# Fitting a minibinder to an arginine-rich face of a MarR regulator

This site posed a mixed chemical problem: small nonpolar patches lay among arginines, whose charged tips are costly to bury without a partner. The target was a MarR family transcriptional regulator from Eubacteriales, and the binder was an 83-residue minibinder. All structures and binding outcomes here were computed, not measured.

Target sequence: MLELRMVKNNIGHRFGQIRRLHRMLVDAQLGDIGLSPGQPPVIMLLHEMSGCTHNELAHAMDIRPATLTVMLTRMERAGWVERKGDQRDHRISRIFSTEKGEQAYEFLRRVSDENERLMLSNLPPEDILVLNRCIVQMTANMQRELARILEDKQQKIKKA

Starting binder: MNLSAEDIFLIIADASLAAIEILESKKKLTPKEKKLYKKAKKFYKKAMNGFFEFLPNEGSGGLKKAKELDKELAEFLEEMLKS

The two are predicted to dock like this:
């Protein structure tokens, strides 16, 4: 009888709702500096990887190189990044964050910190500690079950 | 960095907009280019639909669909940029 209400109030559904709201808030804040919603991963990665090759960046993002190429053209036009030919092999493209790109990185870090504080606002510190502990345990539970499922699939493939 | 399905859908949307902008910058489109333009708009719509469809119902199938769409877009872009 009470199980009928659990579907709408389960913890997994609520995590999905929070994740969606968080993404929507970030996307709205990106408009303040003119960064498109798909561009932050490039900004974040280049903070650590400025000067990397095009292929290295596409691999780090796990996307096809052609997809990255057209993104970088938009981003270079907007001043976020800069592309230069490699000094030894001009067929190799190297990607650099600009000063504007580094300012966007700092903006993304500030927004991330501010949104974290907003999300946790009006929660007592002891509740935040309990929440973190519960999330760690739930993550471990899910990782264990996923590993078991993947092991079962691997064994069935070997027997087939 | 481990990108989520939603991240990849937004990346595909951005790349689709880049393709659209390239074609819109031309004064006159050939019949082939008009066809490419319609297809680029379809990629943008597919990416945004994927982003909104998978946000509330996160699942393992979302990442697979996003990577398949990325592959299709990359093939389209390679062909478009050769012409």
């Amino acid at each position: 009888m009470l199980e009928l209400r659990m579907v709408k109030n389960n913890i997994g559904h609520r995590f999905g709702q929070i994740r969606r709201l968080h993404r929507m808030l970030v996307d709205a804040q990106l408009g303040d500096i003119g960064l498109s919603p798909g561009q932050p991963p490039v900004i974040m990665l280049l903070h650590e990887m400025s000067g990397c090759t095009h292929n290295e960046l596409a691999h780090a993002m796990d996307i096809r190189p052609a997809t990255l190429t057209v993104m970088l053209t938009r981003m270079e036009r907007a001043g976020w990044v800069e592309r230069k030919g490699d000094q030894r092999d001009h067929r190799i493209s190297r990607i650099f964050s600009t000063e504007k790109g580094e300012q966007a990185y700092e903006f993304l870090r500030r927004v991330s910190d501010e949104n974290e504080r907003l999300m946790l606002s009006n929660l007592p510190p002891e509740d935040i500690l309990v929440l973190n502990r519960c999330i760690v345990q739930m993550t471990a539970n899910m990782q264990r079950e996923l590993a078991r499922i993947l092991e079962d699939k691997q064994q069935k493939i070997k027997k087939a | 960095m481990n990108l989520s399905a939603e991240d990849i859908f937004l990346i595909i949307a951005d790349a689709s907009l880049a393709a659209i902008e390239i074609l819109e910058s031309k004064k006159k489109l050939t019949p082939k280019e008009k066809k490419l333009y319609k297809k680029a708009k379809k990629f943008y719509k597919k990416a945004m639909n994927g982003f909104f469809e998978f946000l509330p119902n996160e699942g393992s199938g979302g990442l697979k669909k996003a990577k398949e769409l990325d592959k299709e877009l990359a093939e389209f872009l390679e062909e478009m940029l050769k012409s």

The binder's first helix ran from target Arg19 and Arg23 past Pro37, Gln39 and Met71 to Arg74, while its third helix lay against target Arg64, Ala66 and Val70. Each variant was compared with the reference, meaning the best design up to that point. Substitutions always refer to the binder.

## 1. Asp14 to Leu and Glu78 to Arg

Together, these substitutions were predicted to reduce affinity sharply. In helix 1, Asp14 had hydrogen-bonded to target Gln39, touched Met71 and paired with Arg74; in helix 3, Glu78 had rested on target Ala66. The variant had no reliable pose. Removing two acids and adding a base plausibly suited this positive surface poorly, but neither change could be blamed alone.

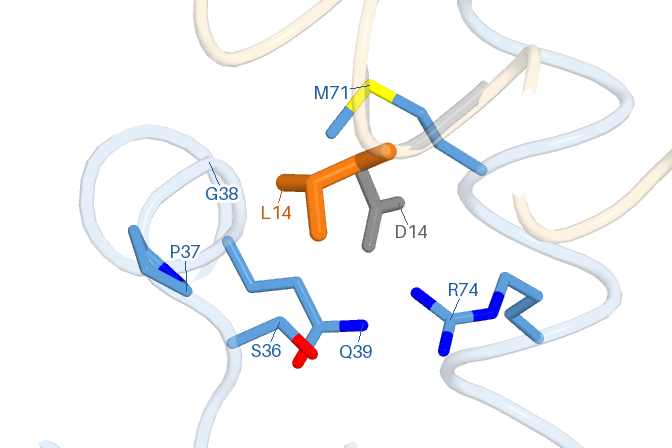
Asp14 to Leu near target Gln39, Met71 and Arg74, overlaid on the reference pose, with the old side chain gray, the new one orange and target residues blue. In every panel, a dashed line is a polar contact in that particular model; the text goes by what most predictions agree on, which may be fewer bonds.

## 2. Lys71 to Leu

Between the reference and the Lys71 to Leu variant, neither was the clearly better predicted binder. Lys71, in helix 3, had lain against target Arg64, putting like charges close together. Leucine kept the contact without the repulsion, while binder Met1 lost touch with target Pro41. Any electrostatic relief was apparently small or offset, and Lys71 stayed.

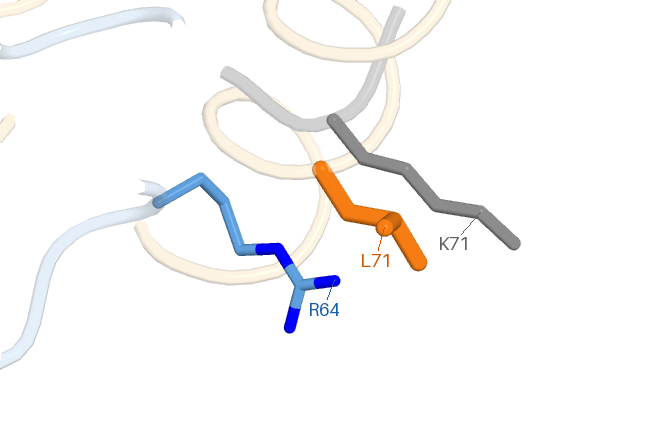
Lys71 to Leu beside target Arg64.

## 3. Met1 to Phe and Glu21 to Asp

This pair left predicted binding about where it was. At the N-terminus, Met1 had touched target Pro41 and Leu45, whereas phenylalanine touched only Leu45. In helix 1, the shorter Asp21 kept the salt bridge to target Arg74 but lost glutamate's packing against it. Neither substitution was kept.

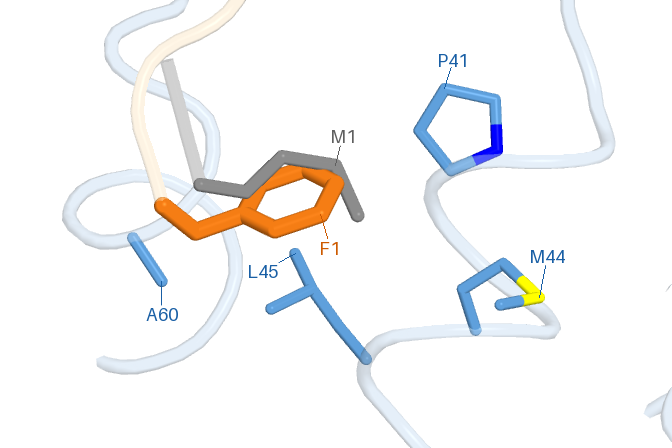
Met1 to Phe near target Pro41, Met44, Leu45 and Ala60.

## 4. Ala18 to Glu

Ala18 to Glu was predicted to roughly preserve affinity. Glutamate retained this helix 1 position's contacts with target Val70 and Arg74 and added salt bridges to Arg74 and Arg77. Elsewhere, binder Ala15 gained contact with Val70, but Glu21 stopped packing against Arg74 and Leu77 left target Ala66. The new ion pairs may only have repaid those losses and the cost of desolvating an acid. Ala18 stayed.

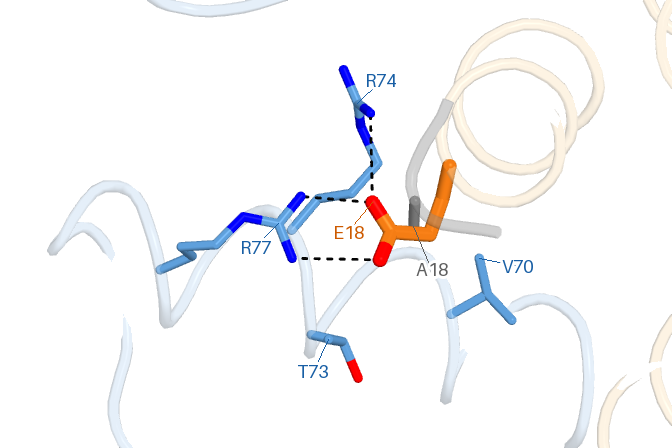
Ala18 to Glu among target Val70, Thr73, Arg74 and Arg77.

## 5. Glu6 to Gln and Ala15 to Ile

Against this double variant, the reference was by far the better predicted binder. In helix 1, Glu6 had formed salt bridges with target Arg19 and Arg23, while Ala15 had only grazed Thr67, Val70 and Met71. No dependable pose emerged for the variant. Lost charge, crowding by isoleucine or both could have been responsible.

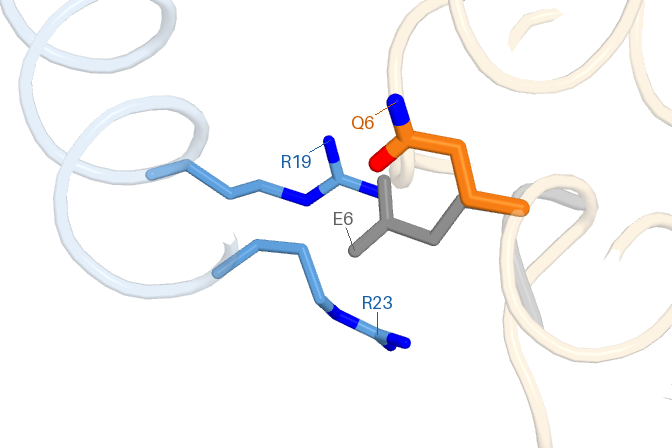
Glu6 to Gln near target Arg19 and Arg23, overlaid on the reference pose.

## 6. Asp14 to Glu and Asp70 to Leu

These substitutions shifted predicted binding favorably, and the variant became the reference. Glu14 kept the aspartate's interactions with target Gln39, Met71 and Arg74, and added a hydrogen bond to Ser36 and packing against Arg74. In helix 3, Asp70 had hydrogen-bonded to target Thr67 and the backbone of Arg64; Leu70 merely brushed that region.

Farther along helix 3, Glu78 gained a salt bridge to target Arg64, Leu77 reached Thr67 and Leu81 reached Ala66. Binder Leu3 and Ile11 lost contact with target Met61, and Ile11 also left Ile63. The longer acid and a resettled third helix were both plausible contributors, and the credit could not be divided.

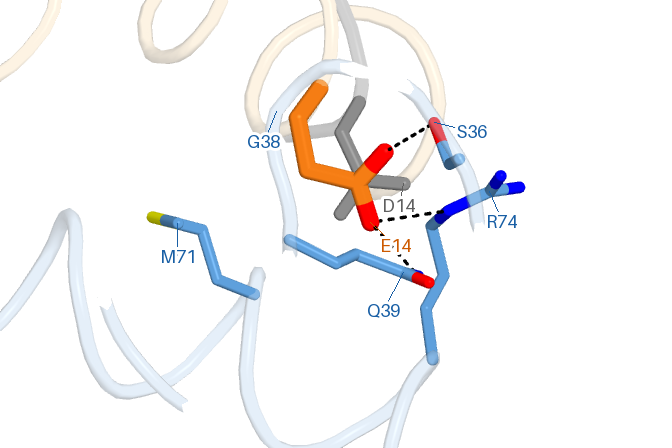
Asp14 to Glu among target Ser36, Gly38, Gln39, Met71 and Arg74.

## 7. Glu6 to Gln

On its own, Glu6 to Gln was predicted to weaken affinity greatly. In this reference Glu6 paired with target Arg19, and the variant could not be docked with confidence. Glutamine is nearly the same size but neutral, so the charge was probably what mattered. This substitution might also have sufficed to explain variant 5, leaving isoleucine's effect there unknown.

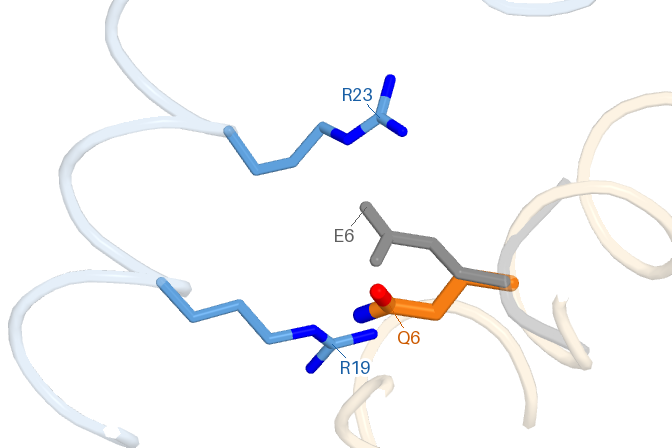
Glu6 to Gln beside target Arg19 and Arg23, overlaid on the reference pose.

## 8. Ala15 to Val and Leu77 to Ile

Of the reference and this variant, the reference was modelled as much the stronger binder. Leu77, in helix 3, had covered target Ala66, Thr67 and Val70, next to the surface that Ala15 skimmed. The variant yielded no trustworthy pose. Both new residues branch at the beta carbon, which can crowd a tight interface and suits helices less well, but their effects were not separated.

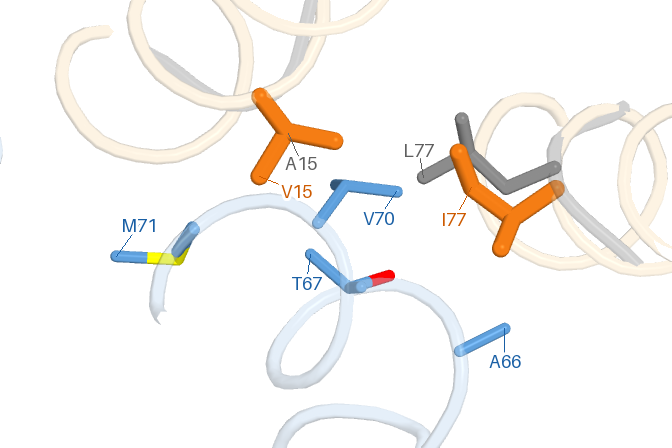
Leu77 to Ile and Ala15 to Val near target Ala66, Thr67, Val70 and Met71, overlaid on the reference pose.

## 9. Glu14 to Leu

Placed in the reference, Glu14 to Leu shifted predicted binding strongly for the worse, leaving no convincing pose. Leucine might have packed against target Met71, but it could not replace the hydrogen bonds to Ser36 and Gln39 or the salt bridge to Arg74. This single change suggested that the pocket needed a polar partner, consistent with variant 1.

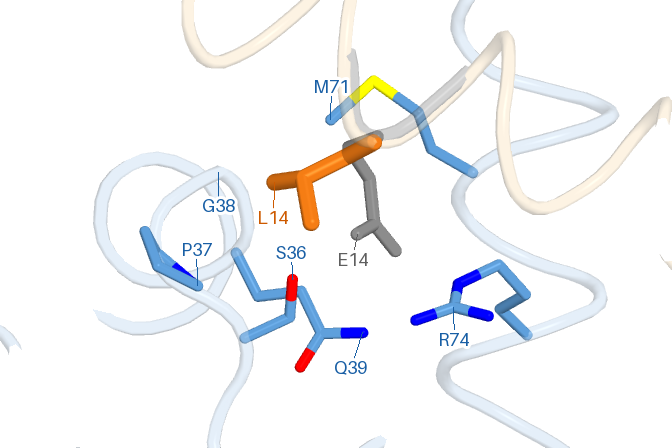
Glu14 to Leu near target Ser36, Gln39, Met71 and Arg74, overlaid on the reference pose.

## 10. Phe51 to Gln and Leu81 to Glu

This combination was expected to reduce affinity substantially. Phe51, in helix 2, had lain against target Arg23, and Leu81, in helix 3, against Ala66 and Val70. Their polar replacements made only glancing contacts. The binder shifted toward target Pro41 and Leu45, and the salt bridges from Glu6 to Arg19 and Asp7 to Arg23 broke. Losing either nonpolar support could have unseated it.

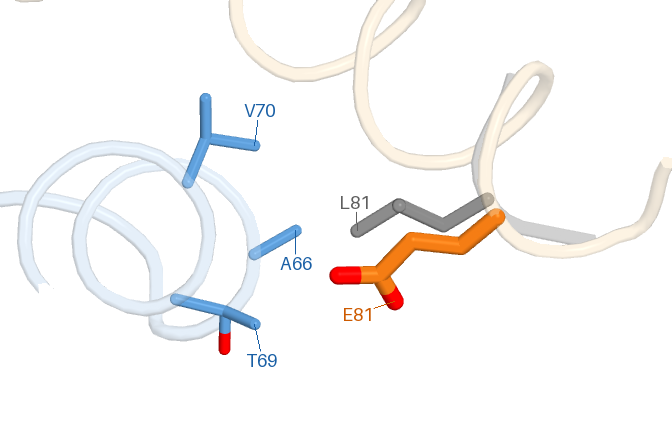
Leu81 to Glu near target Ala66, Thr69 and Val70.

## 11. Leu10 to Ala

Of the reference and the Leu10 to Ala variant, the better predicted binder was the variant, which became the new reference. Both side chains touched target Pro37 from helix 1, so the contacts did not explain the gain. Alanine may simply have fitted a close approach with less strain.

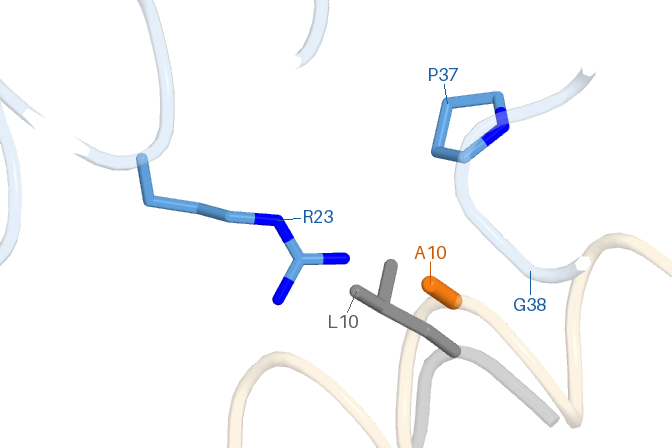
Leu10 to Ala near target Arg23, Pro37 and Gly38.

## 12. Phe51 to Tyr

Phe51 to Tyr left modelled binding essentially unchanged. The ring stayed against target Arg23 and the hydroxyl added a hydrogen bond to Asp27, while binder Glu58 lost its salt bridge to target Arg19. The gain and loss may have cancelled. Either ring appeared acceptable, and Phe51 was retained.

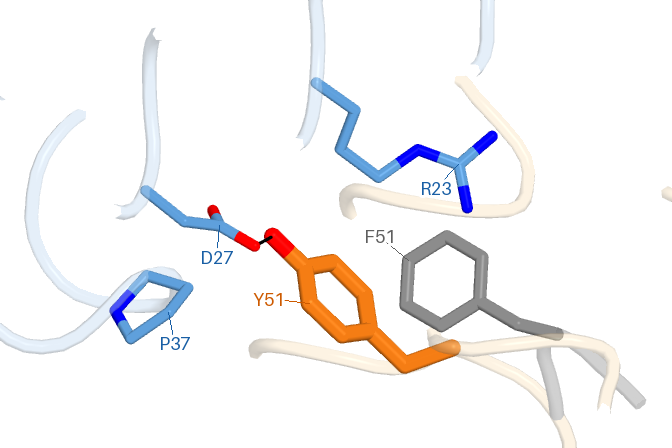
Phe51 to Tyr near target Arg23, Asp27 and Pro37, with the earlier binder overlaid on the new pose.

## 13. Leu55 to Ser

Leu55 to Ser was predicted to enhance affinity and was carried forward. In the loop after helix 2, leucine had leaned on target Arg20, whereas serine made no persistent target contact. The contacts alone did not account for the improvement; a small polar residue may have let the loop settle more comfortably.

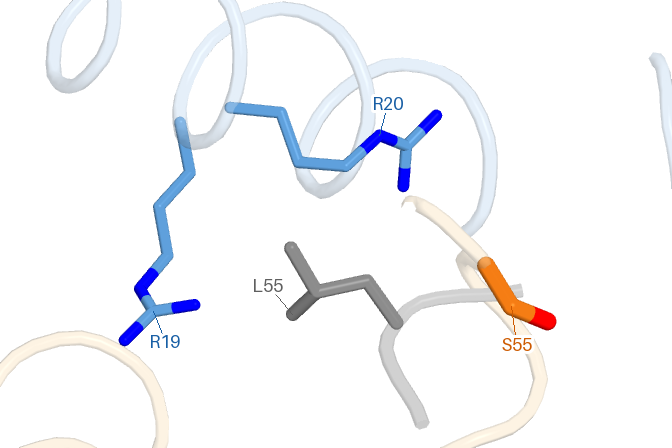
Leu55 to Ser near target Arg19 and Arg20.

## 14. Phe51 to Gln and Pro56 to Phe

Between this variant and the reference, the predictions heavily favored the reference. Gln51 gave up the contact with target Arg23, while Phe56 touched target Arg20 from the loop, as proline had. Despite some new packing elsewhere, binder Glu14 lost its hold on target Gln39, and Met1 lost a backbone hydrogen bond to Ala60. Both variants carrying Gln51 fared badly, which cast suspicion on removing the ring, but each included a second substitution.

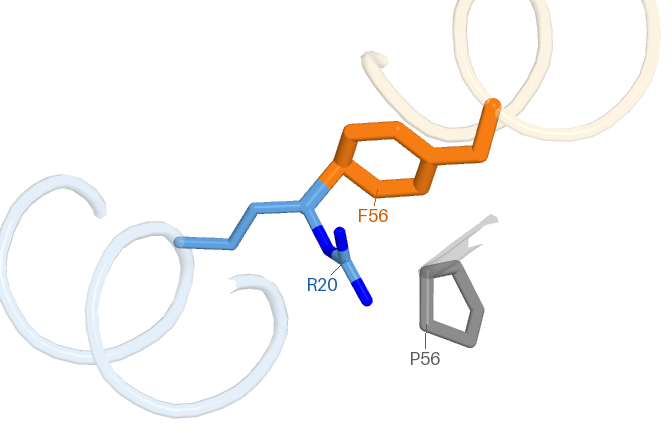
Pro56 to Phe beside target Arg20, with the earlier binder overlaid on the new pose.

## 15. Glu78 to Ala

Glu78 to Ala moved predicted binding sharply in the unfavorable direction, and no reliable pose remained. Alanine could not maintain the salt bridge to target Arg64 that had appeared in variant 6. That ion pair probably helped to secure the end of helix 3.

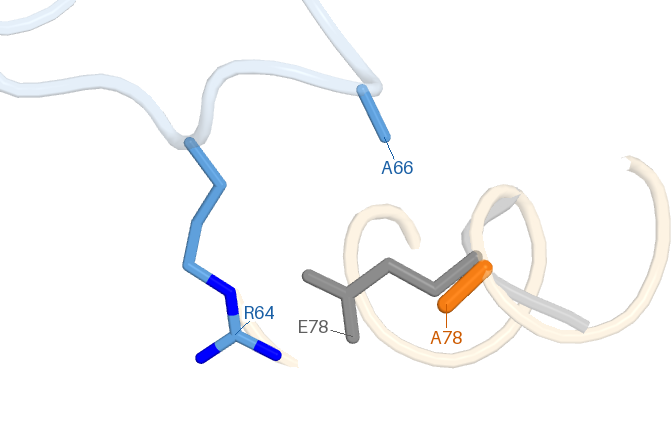
Glu78 to Ala near target Arg64 and Ala66, overlaid on the reference pose.

## 16. Ala5 to Val

Ala5 to Val was predicted to leave affinity about the same. Neither residue made lasting contact with the target from this spot early in helix 1, so the extra bulk presumably had little to act on. Ala5 stayed.

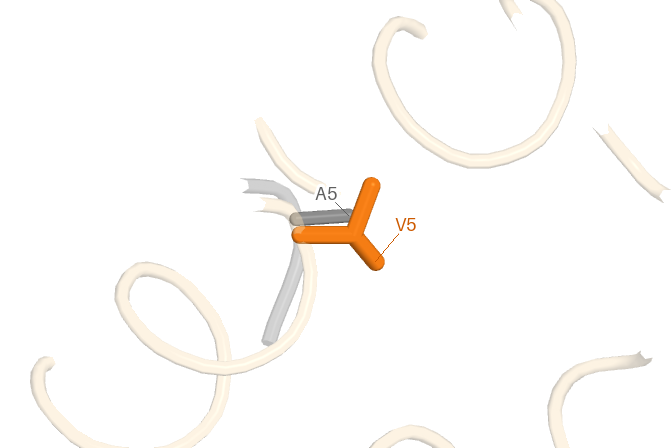
Ala5 to Val, with no target residue close enough to be drawn.

## What this target wants from a binder

The best design was variant 13, combining Asp14 to Glu, Asp70 to Leu, Leu10 to Ala and Leu55 to Ser. Its interface was modelled with confidence, and its predicted binding was far better than that of the starting design.

Final binder: MNLSAEDIFAIIAEASLAAIEILESKKKLTPKEKKLYKKAKKFYKKAMNGFFEFSPNEGSGGLKKAKELLKELAEFLEEMLKS

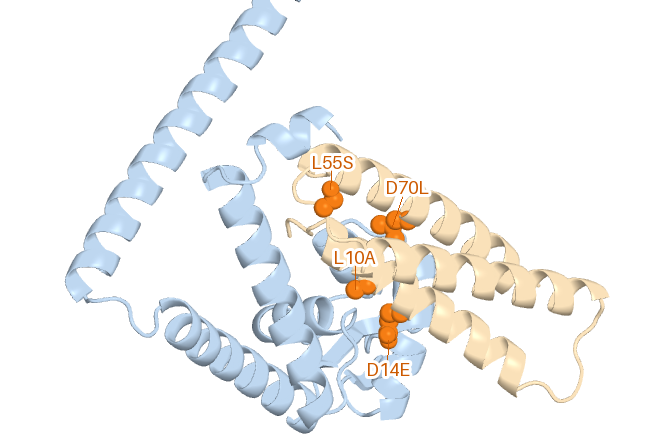
The final complex, with the target pale blue, the binder pale orange and side chains that differ from the start as orange spheres.

The predictions favored well-placed acids above all: binder Glu6 against target Arg19, Glu14 among Ser36, Gln39 and Arg74, and Glu78 against Arg64. Replacing any one with a neutral residue was very damaging. Binder Asp7 and Glu21 also paired with arginines, but an additional acid at position 18 brought no clear gain.

Between the charges, the models favored modest nonpolar packing: binder Ala10 on target Pro37, Ile11 on Met71, and Leu77 and Leu81 on Ala66 and Val70, with an aromatic ring at position 51 against Arg23. Serine was preferred to leucine at loop position 55, and leucine at position 70 was supported only alongside Glu14.

The predictions argued most clearly against neutralizing the key acids. Less certainly, because these changes came only in pairs, they discouraged beta-branched residues at binder positions 15 and 77, glutamine at 51, phenylalanine at 56 and glutamate at 81.